# Shaping a nanobody against an LpdD-like protein

Our target is an LpdD-like chaperone-like domain-containing protein from a Deltaproteobacteria bacterium, possibly just one domain of it: MAEGPWQVSERKGRLEVTAWVKALGEDLVVLLFGGAKPHIGAVGMAEPRPSLRDPKEISATSSVFTFLGHKEDVVAKAVAEDLAKALNRKVVVVAGMHWEGLREEEVEEVLRLCEALTRRIIEGFGGEV

Our starting binder is a nanobody: QVQLQESGGGLVQSGGSLRLSCAASRNSSINLGTGWYRQAPGNQRELVASIVSLLGINYVDSVKGRFTISRDIAENTVYLQMNSLNPEDTAVYYCKGYFFRRGTFSSYWGKGTQVTVSS

The two are predicted to dock like this:
Amino acid sequence: MAEGPWQVSERKGRLEVTAWVKALGEDLVVLLFGGAKPHIGAVGMAEPRPSLRDPKEISATSSVFTFLGHKEDVVAKAVAEDLAKALNRKVVVVAGMHWEGLREEEVEEVLRLCEALTRRIIEGFGGEV
Amino acid sequence: QVQLQESGGGLVQSGGSLRLSCAASRNSSINLGTGWYRQAPGNQRELVASIVSLLGINYVDSVKGRFTISRDIAENTVYLQMNSLNPEDTAVYYCKGYFFRRGTFSSYWGKGTQVTVSS
């Protein structure tokens, strides 16, 4: 049910990321989490707007708040921005992800899982990917 | 296409400080972070410090407690504060930027900035 709440997960080996999704009227709240220790690392926020280049296209203004010592800022901001553009909705993404001994190639995989989750969320609201 | 611009190198006396900057162009994909590397004459380029999304901050043992890496996301710039410098820190310092675009990582090197520490 698109209004939520609902969850979707993507996994590759030991890497699993879950999105919990809830619509608040026209707006969207997403919790994005994975790994061993539940927490809040960063909050990404995005607001859709007409593109300056082509007013028929949707762009987004985004920002992020990062809690001390946490590193999910870029992911939270990117997911929020992508969702706002694709769905034309105000979006807040709360991200918390931690795996012990995470390797560089695993970072690439986590980002691909987050992209896949983003596409699934977009499809869940009938949006185009 | 991303361009990286290093600055802040120079000549400093032993015990002194320098602050290096690595600014990425505004046309960047998602900027995931930066690693600082150094290369002394006759040696291979080695990692000094890095700040990368999901990986966090890392330092090589020889600089822990003396160097601090930090990031200004709004200015798309990463800094390396180098304190208590000694002649063994003399090297060309390079930044390596990491970017993500359409499901793919890419990385780019800066051109380097010379740091020389005199006794």

The site is largely helical, with a greasy patch around the target's Val74, Val75, Val107 and Leu111, bordered by Glu104, Glu108 and Glu115. All three CDRs reach it, and the binder's Leu54 makes a backbone hydrogen bond with the target's Lys71. Numbering is sequential along each chain, not an antibody scheme.

Every structure and binding change here comes from a model's prediction, not from a measurement. We compare each step with the reference, the best design up to that point.

## S53Y

We begin in CDR2 with S53Y, which is predicted to bind worse. Ser53 sits against the target's Val74, and with tyrosine the model finds no reliable pose. The ring may be too bulky here.

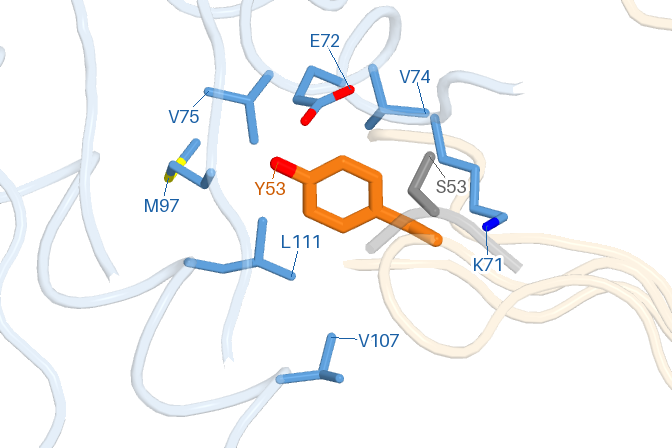
S53Y near the target's Val74 and Val75, with the old side chain gray, the new one orange and target residues blue. Dashes in these pictures mark polar contacts in a single prediction; the text counts only contacts that most of the models share.

## S53L

With S53L, predicted affinity falls. Leucine might seem a natural partner for the target's Val74, yet the pose again becomes uncertain. Perhaps room matters more here than greasiness. We keep serine.

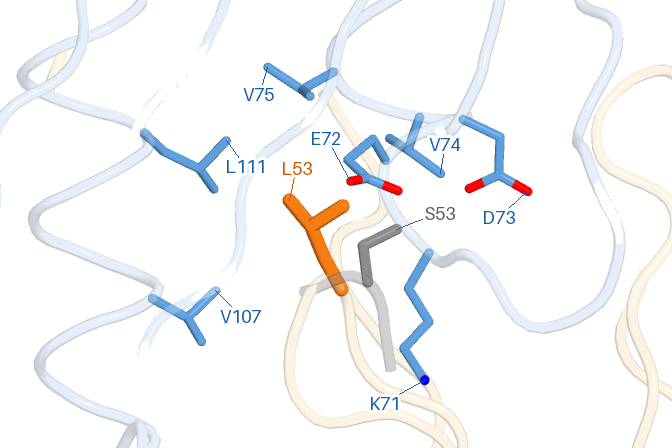
S53L beside the target's Val74 and Val75.

## G56Y and R102L

Next come G56Y in CDR2 and R102L in CDR3, together predicted to bind worse. The binder's Gly56 and Arg102 only graze the target's Lys71 and Glu115, respectively. Without a dependable pose, we cannot say which mutation costs us.

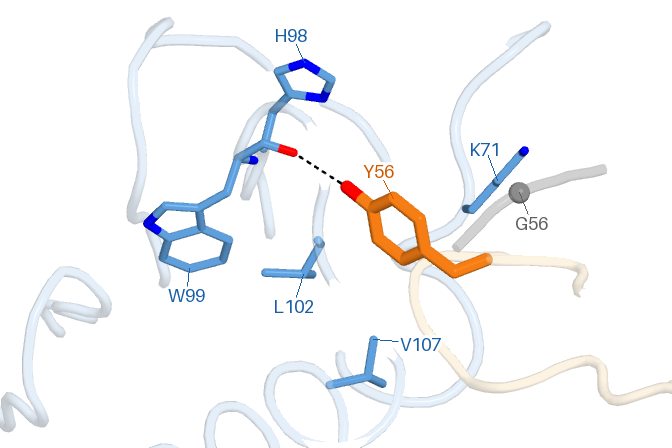
G56Y near the target's Lys71 and Trp99.

## F100S

F100S, in CDR3, lowers predicted affinity. Phe100 lies against the target's Leu111 and Glu115, while the serine variant has no clear placement. Removing the ring probably takes away useful buried surface.

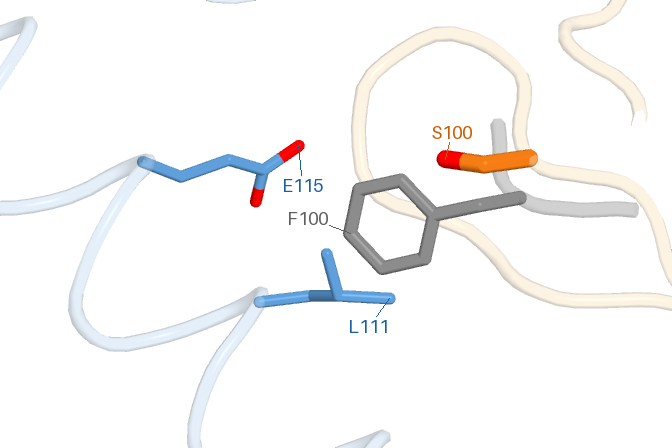
F100S overlaid beside the target's Leu111 and Glu115.

## I30Q

In CDR1, I30Q is predicted to bind worse. Ile30 rests on the target's Ala78, a nonpolar contact that a polar amide may serve poorly. No trustworthy pose emerges, and the starting design remains our reference.

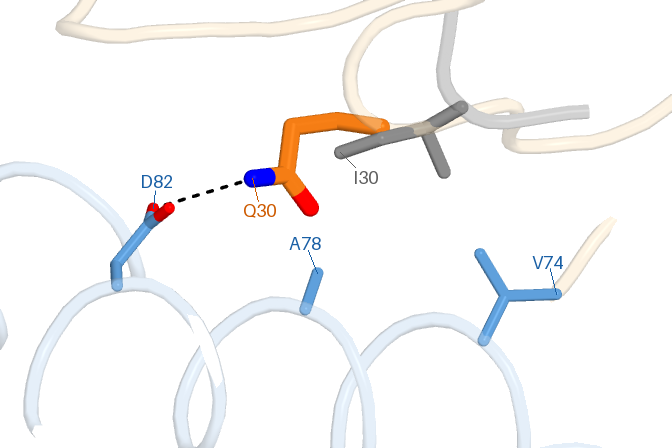
I30Q near the target's Val74, Ala78 and Asp82.

## G103Y

G103Y, in CDR3, leaves predicted affinity about the same. The backbone of Gly103 hydrogen-bonds to the target's Arg112 and Glu115; tyrosine instead leans on Glu115. Elsewhere the binder's Tyr98 gains a hydrogen bond and Leu54 loses a contact. These trades may cancel, and glycine stays.

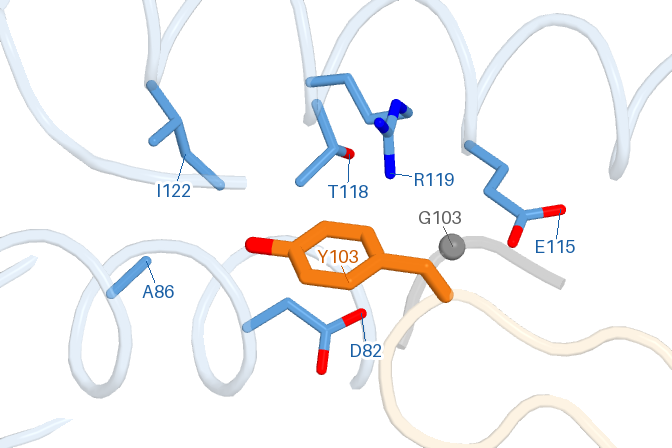
G103Y overlaid near the target's Glu115, Thr118 and Arg119.

## F100W and S107T

F100W and S107T, both in CDR3, are predicted to bind far better. The pose shifts. Where phenylalanine covers the target's Leu111 and Glu115, tryptophan spans Ala78, Val79, Asp82, Cys114, Glu115 and Thr118. It also hydrogen-bonds to Asp82, as an indole can and a phenyl ring cannot.

The binder's Thr107 merely brushes the target's Glu108 and Arg112, while its Lys96 gains a salt bridge to Glu108. Tryptophan looks the likelier contributor, but this step cannot separate the two. Both enter the reference.

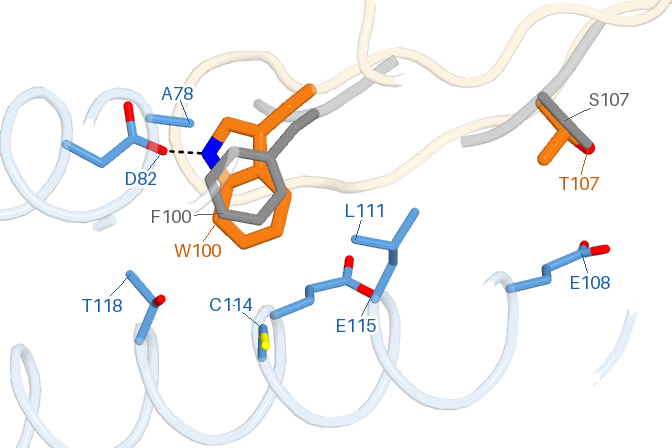
F100W and S107T overlaid among the target's Ala78, Asp82, Glu108 and Glu115.

## I30F and F105V

Predicted affinity falls with I30F in CDR1 and F105V in CDR3. Phe30 extends beyond the target's Ala78 to Val74, Lys77 and Glu81. At binder position 105, however, a ring covering the target's Glu108, Leu111, Arg112 and Glu115 becomes a valine that packs only against Leu111, though backbone hydrogen bonding persists. That lost coverage could matter, but either mutation may be responsible.

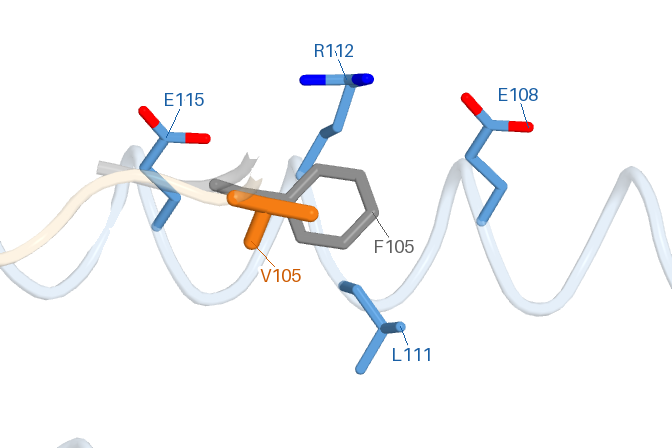
F105V beside the target's Glu108, Leu111, Arg112 and Glu115.

## Y98L

Y98L, in CDR3, is predicted to bind better. In the reference, Tyr98 touches and hydrogen-bonds to the target's Glu104; leucine lies against Glu108 instead. An exposed hydrogen bond can be worth little when water offers the same, and leucine may fit better along glutamate's carbon chain. We carry it forward.

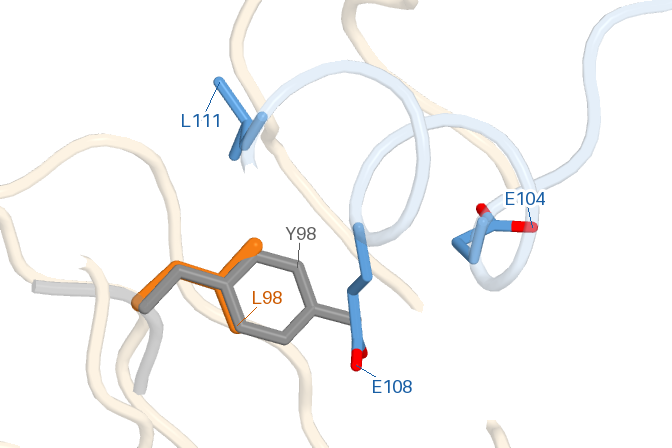
Y98L near the target's Glu104, Glu108 and Leu111.

## G103H

With G103H, predicted affinity rises. In the current pose, Gly103 offers just a backbone hydrogen bond to the target's Asp82. Histidine keeps it, adds a side-chain bond to Asp82 and a backbone bond to Arg119, and nestles against Thr118, Ile122 and Val129. The binder's Trp100 gives up its packing on Asp82.

A polar ring plausibly suits this partly charged, partly greasy corner. Our tyrosine here was tested before the pose shifted, so the two rings are not directly comparable. His103 joins the reference.

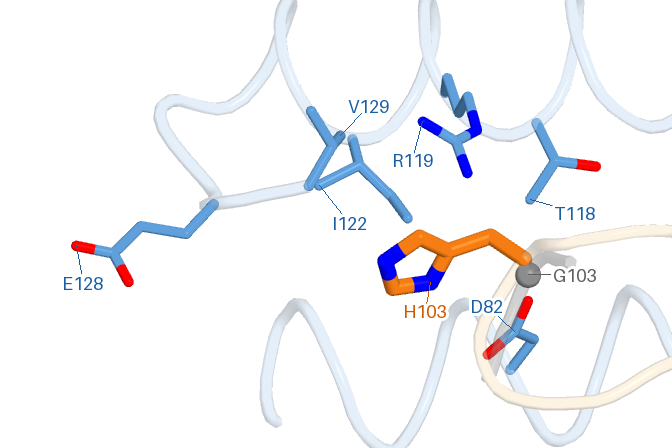
G103H among the target's Asp82, Arg119, Ile122 and Val129.

## F105I

F105I is predicted to bind far worse. Isoleucine still reaches the target's Leu111, Arg112 and Glu115 but loses Glu108, and the binder's Leu32, Leu54 and His103 each lose a contact. A branched side chain apparently cannot replace the broad, flat ring, which fits the valine result too. Phe105 stays.

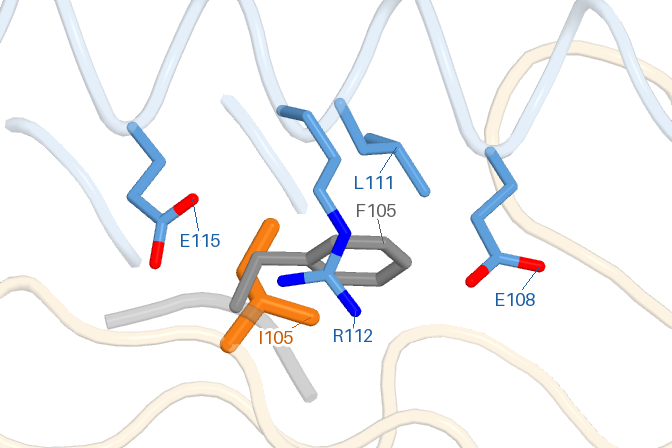
F105I beside the target's Glu108, Leu111, Arg112 and Glu115.

## L32Y

L32Y, in CDR1, sends predicted affinity sharply down. Both side chains touch the target's Val74, Val75 and Leu111, but with tyrosine the pose moves. The binder's Leu47 and Ser50 let go of the target's Glu104, and its Lys96 loses the salt bridge to Glu108. The larger ring may lever the nanobody out of place, so we keep leucine.

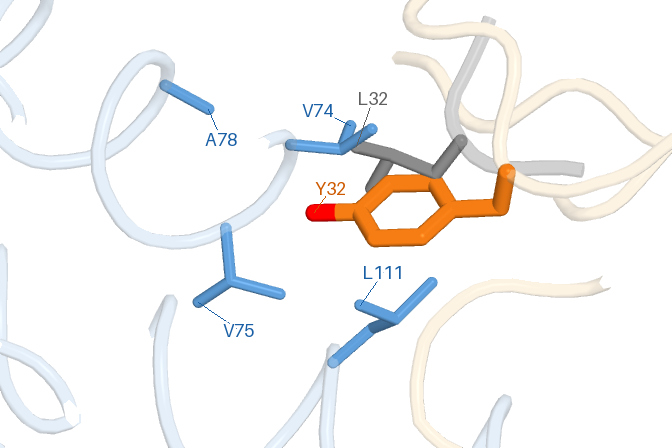
L32Y against the target's Val74, Val75 and Leu111.

## S53M and T107R

The pair S53M and T107R is predicted to bind far worse. Met53 turns serine's light touch into packing on the target's Val74, Val75 and Leu111, and Arg107 forms a salt bridge with the target's Glu108. But the pose shifts, and the binder's Ile30, Leu32 and Leu47 lose contacts. Crowding at position 53 would fit the earlier steps, though arginine may contribute.

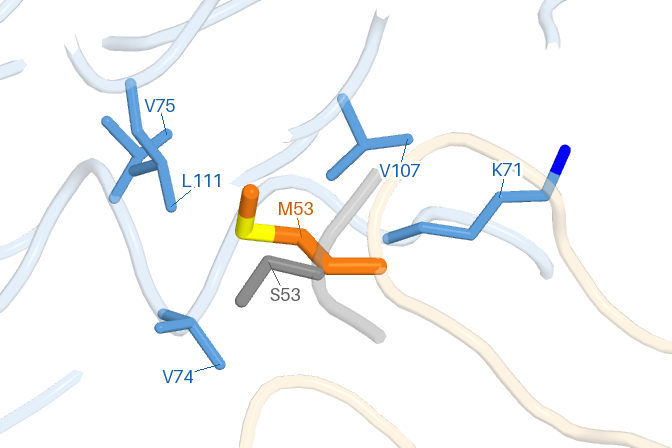
S53M near the target's Val74, Val75 and Leu111.

## I30L and L54F

For I30L in CDR1 with L54F in CDR2, predicted affinity falls steeply. Leu30 adds the target's Val74 to its Ala78 contact. Phe54 retains leucine's backbone bond to Lys71 and its contacts with Glu72, Met97 and Val110, and adds Val75, Val107 and Leu111. The contacts do not explain this loss: touching more residues need not mean fitting better.

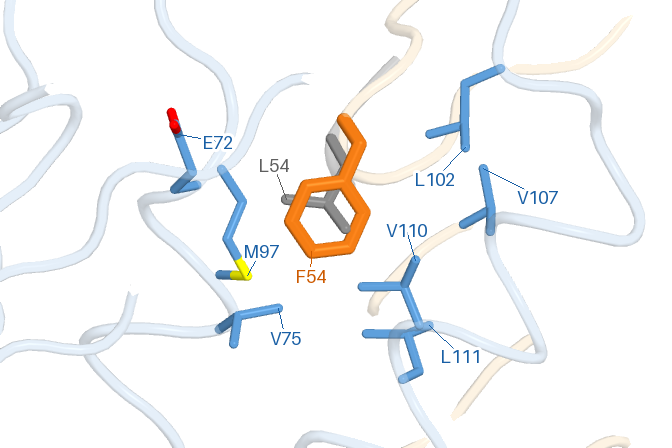
L54F among the target's Val75, Met97, Val107 and Val110.

## S50R and L55M

S50R and L55M, both in CDR2, are predicted to bind worse. Arg50 turns serine's hydrogen bond with the target's Glu104 into a salt bridge, and Met55 swaps the target's Leu102 for Arg103. Meanwhile the binder's Leu47 leaves Glu104, and Phe105 loses its backbone bond to Glu115. The new charge pairing may not repay those losses, and we adopt neither mutation.

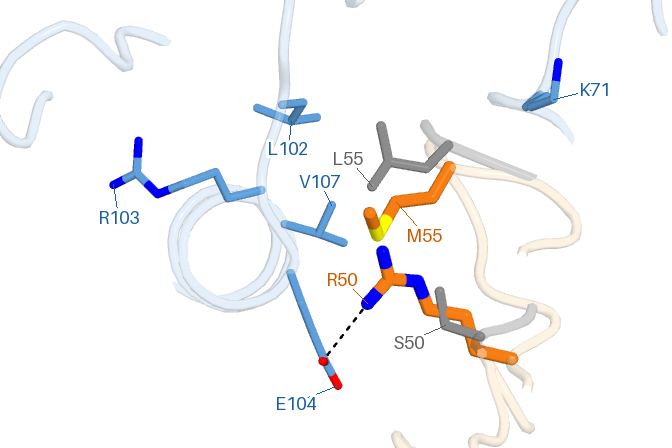
S50R and L55M near the target's Leu102, Arg103 and Glu104.

## S53T and W100M

With S53T and W100M, predicted affinity drops a long way, and the model cannot place the binder with confidence. Threonine adds a methyl group near the target's Val74, while methionine lacks both the indole's breadth and its ability to donate a hydrogen bond to Asp82. Either could be costly.

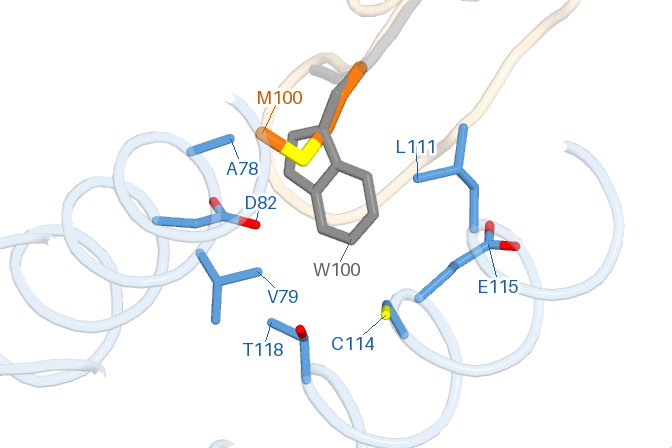
W100M overlaid near the target's Ala78, Asp82 and Cys114.

## N31Y and S53K

N31Y in CDR1, combined with S53K, is predicted to bind far worse. Asn31 and Ser53 both skim the target's Val74, and the variant has no convincing pose. Added bulk, or a charge beside the greasy patch, may be the cause. The reference stands.

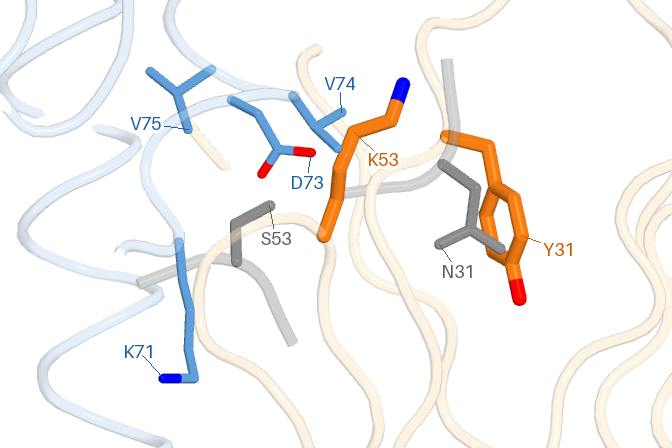
S53K and N31Y overlaid near the target's Lys71, Asp73 and Val74.

## What this target wants

The best design carries Y98L, F100W, G103H and S107T, all in CDR3. It has a confidently modelled interface and is predicted to bind far better than the start.

Its sequence is: QVQLQESGGGLVQSGGSLRLSCAASRNSSINLGTGWYRQAPGNQRELVASIVSLLGINYVDSVKGRFTISRDIAENTVYLQMNSLNPEDTAVYYCKGLFWRRHTFSTYWGKGTQVTVSS

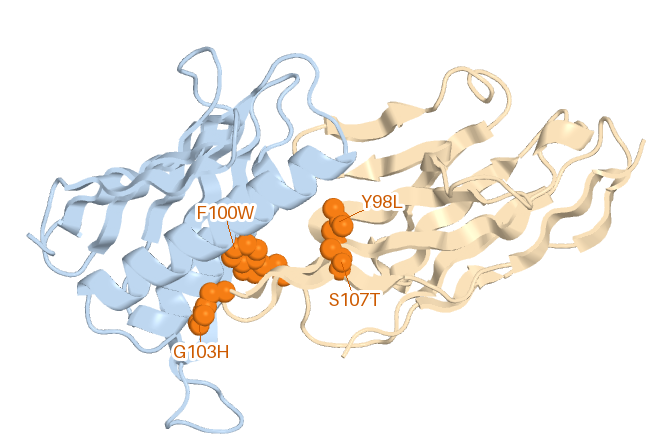
The final complex, with the target pale blue, the binder pale orange and side chains that differ from the start as orange spheres.

In the binder's CDR3, the predictions favor three rings: Trp100 reaching from the target's Ala78 to Thr118, His103 bonding with Asp82 and Arg119, and Phe105 covering Glu108 through Glu115. The binder's Leu98 and Lys96 meet the target's Glu108 with nonpolar packing and a salt bridge.

In CDR1 and CDR2, they favor keeping aliphatic side chains at 30, 32, 54 and 55 against the greasy patch and its rim, with Ser50 bonding to the target's Glu104. Position 53 seems to need a small residue, since every variant replacing its serine is predicted to bind worse, although several carry a second mutation.

They argue against shrinking the rings at binder positions 100 and 105, adding bulk at 32 or 53, and pursuing new contacts or salt bridges at the expense of those that already seat the nanobody.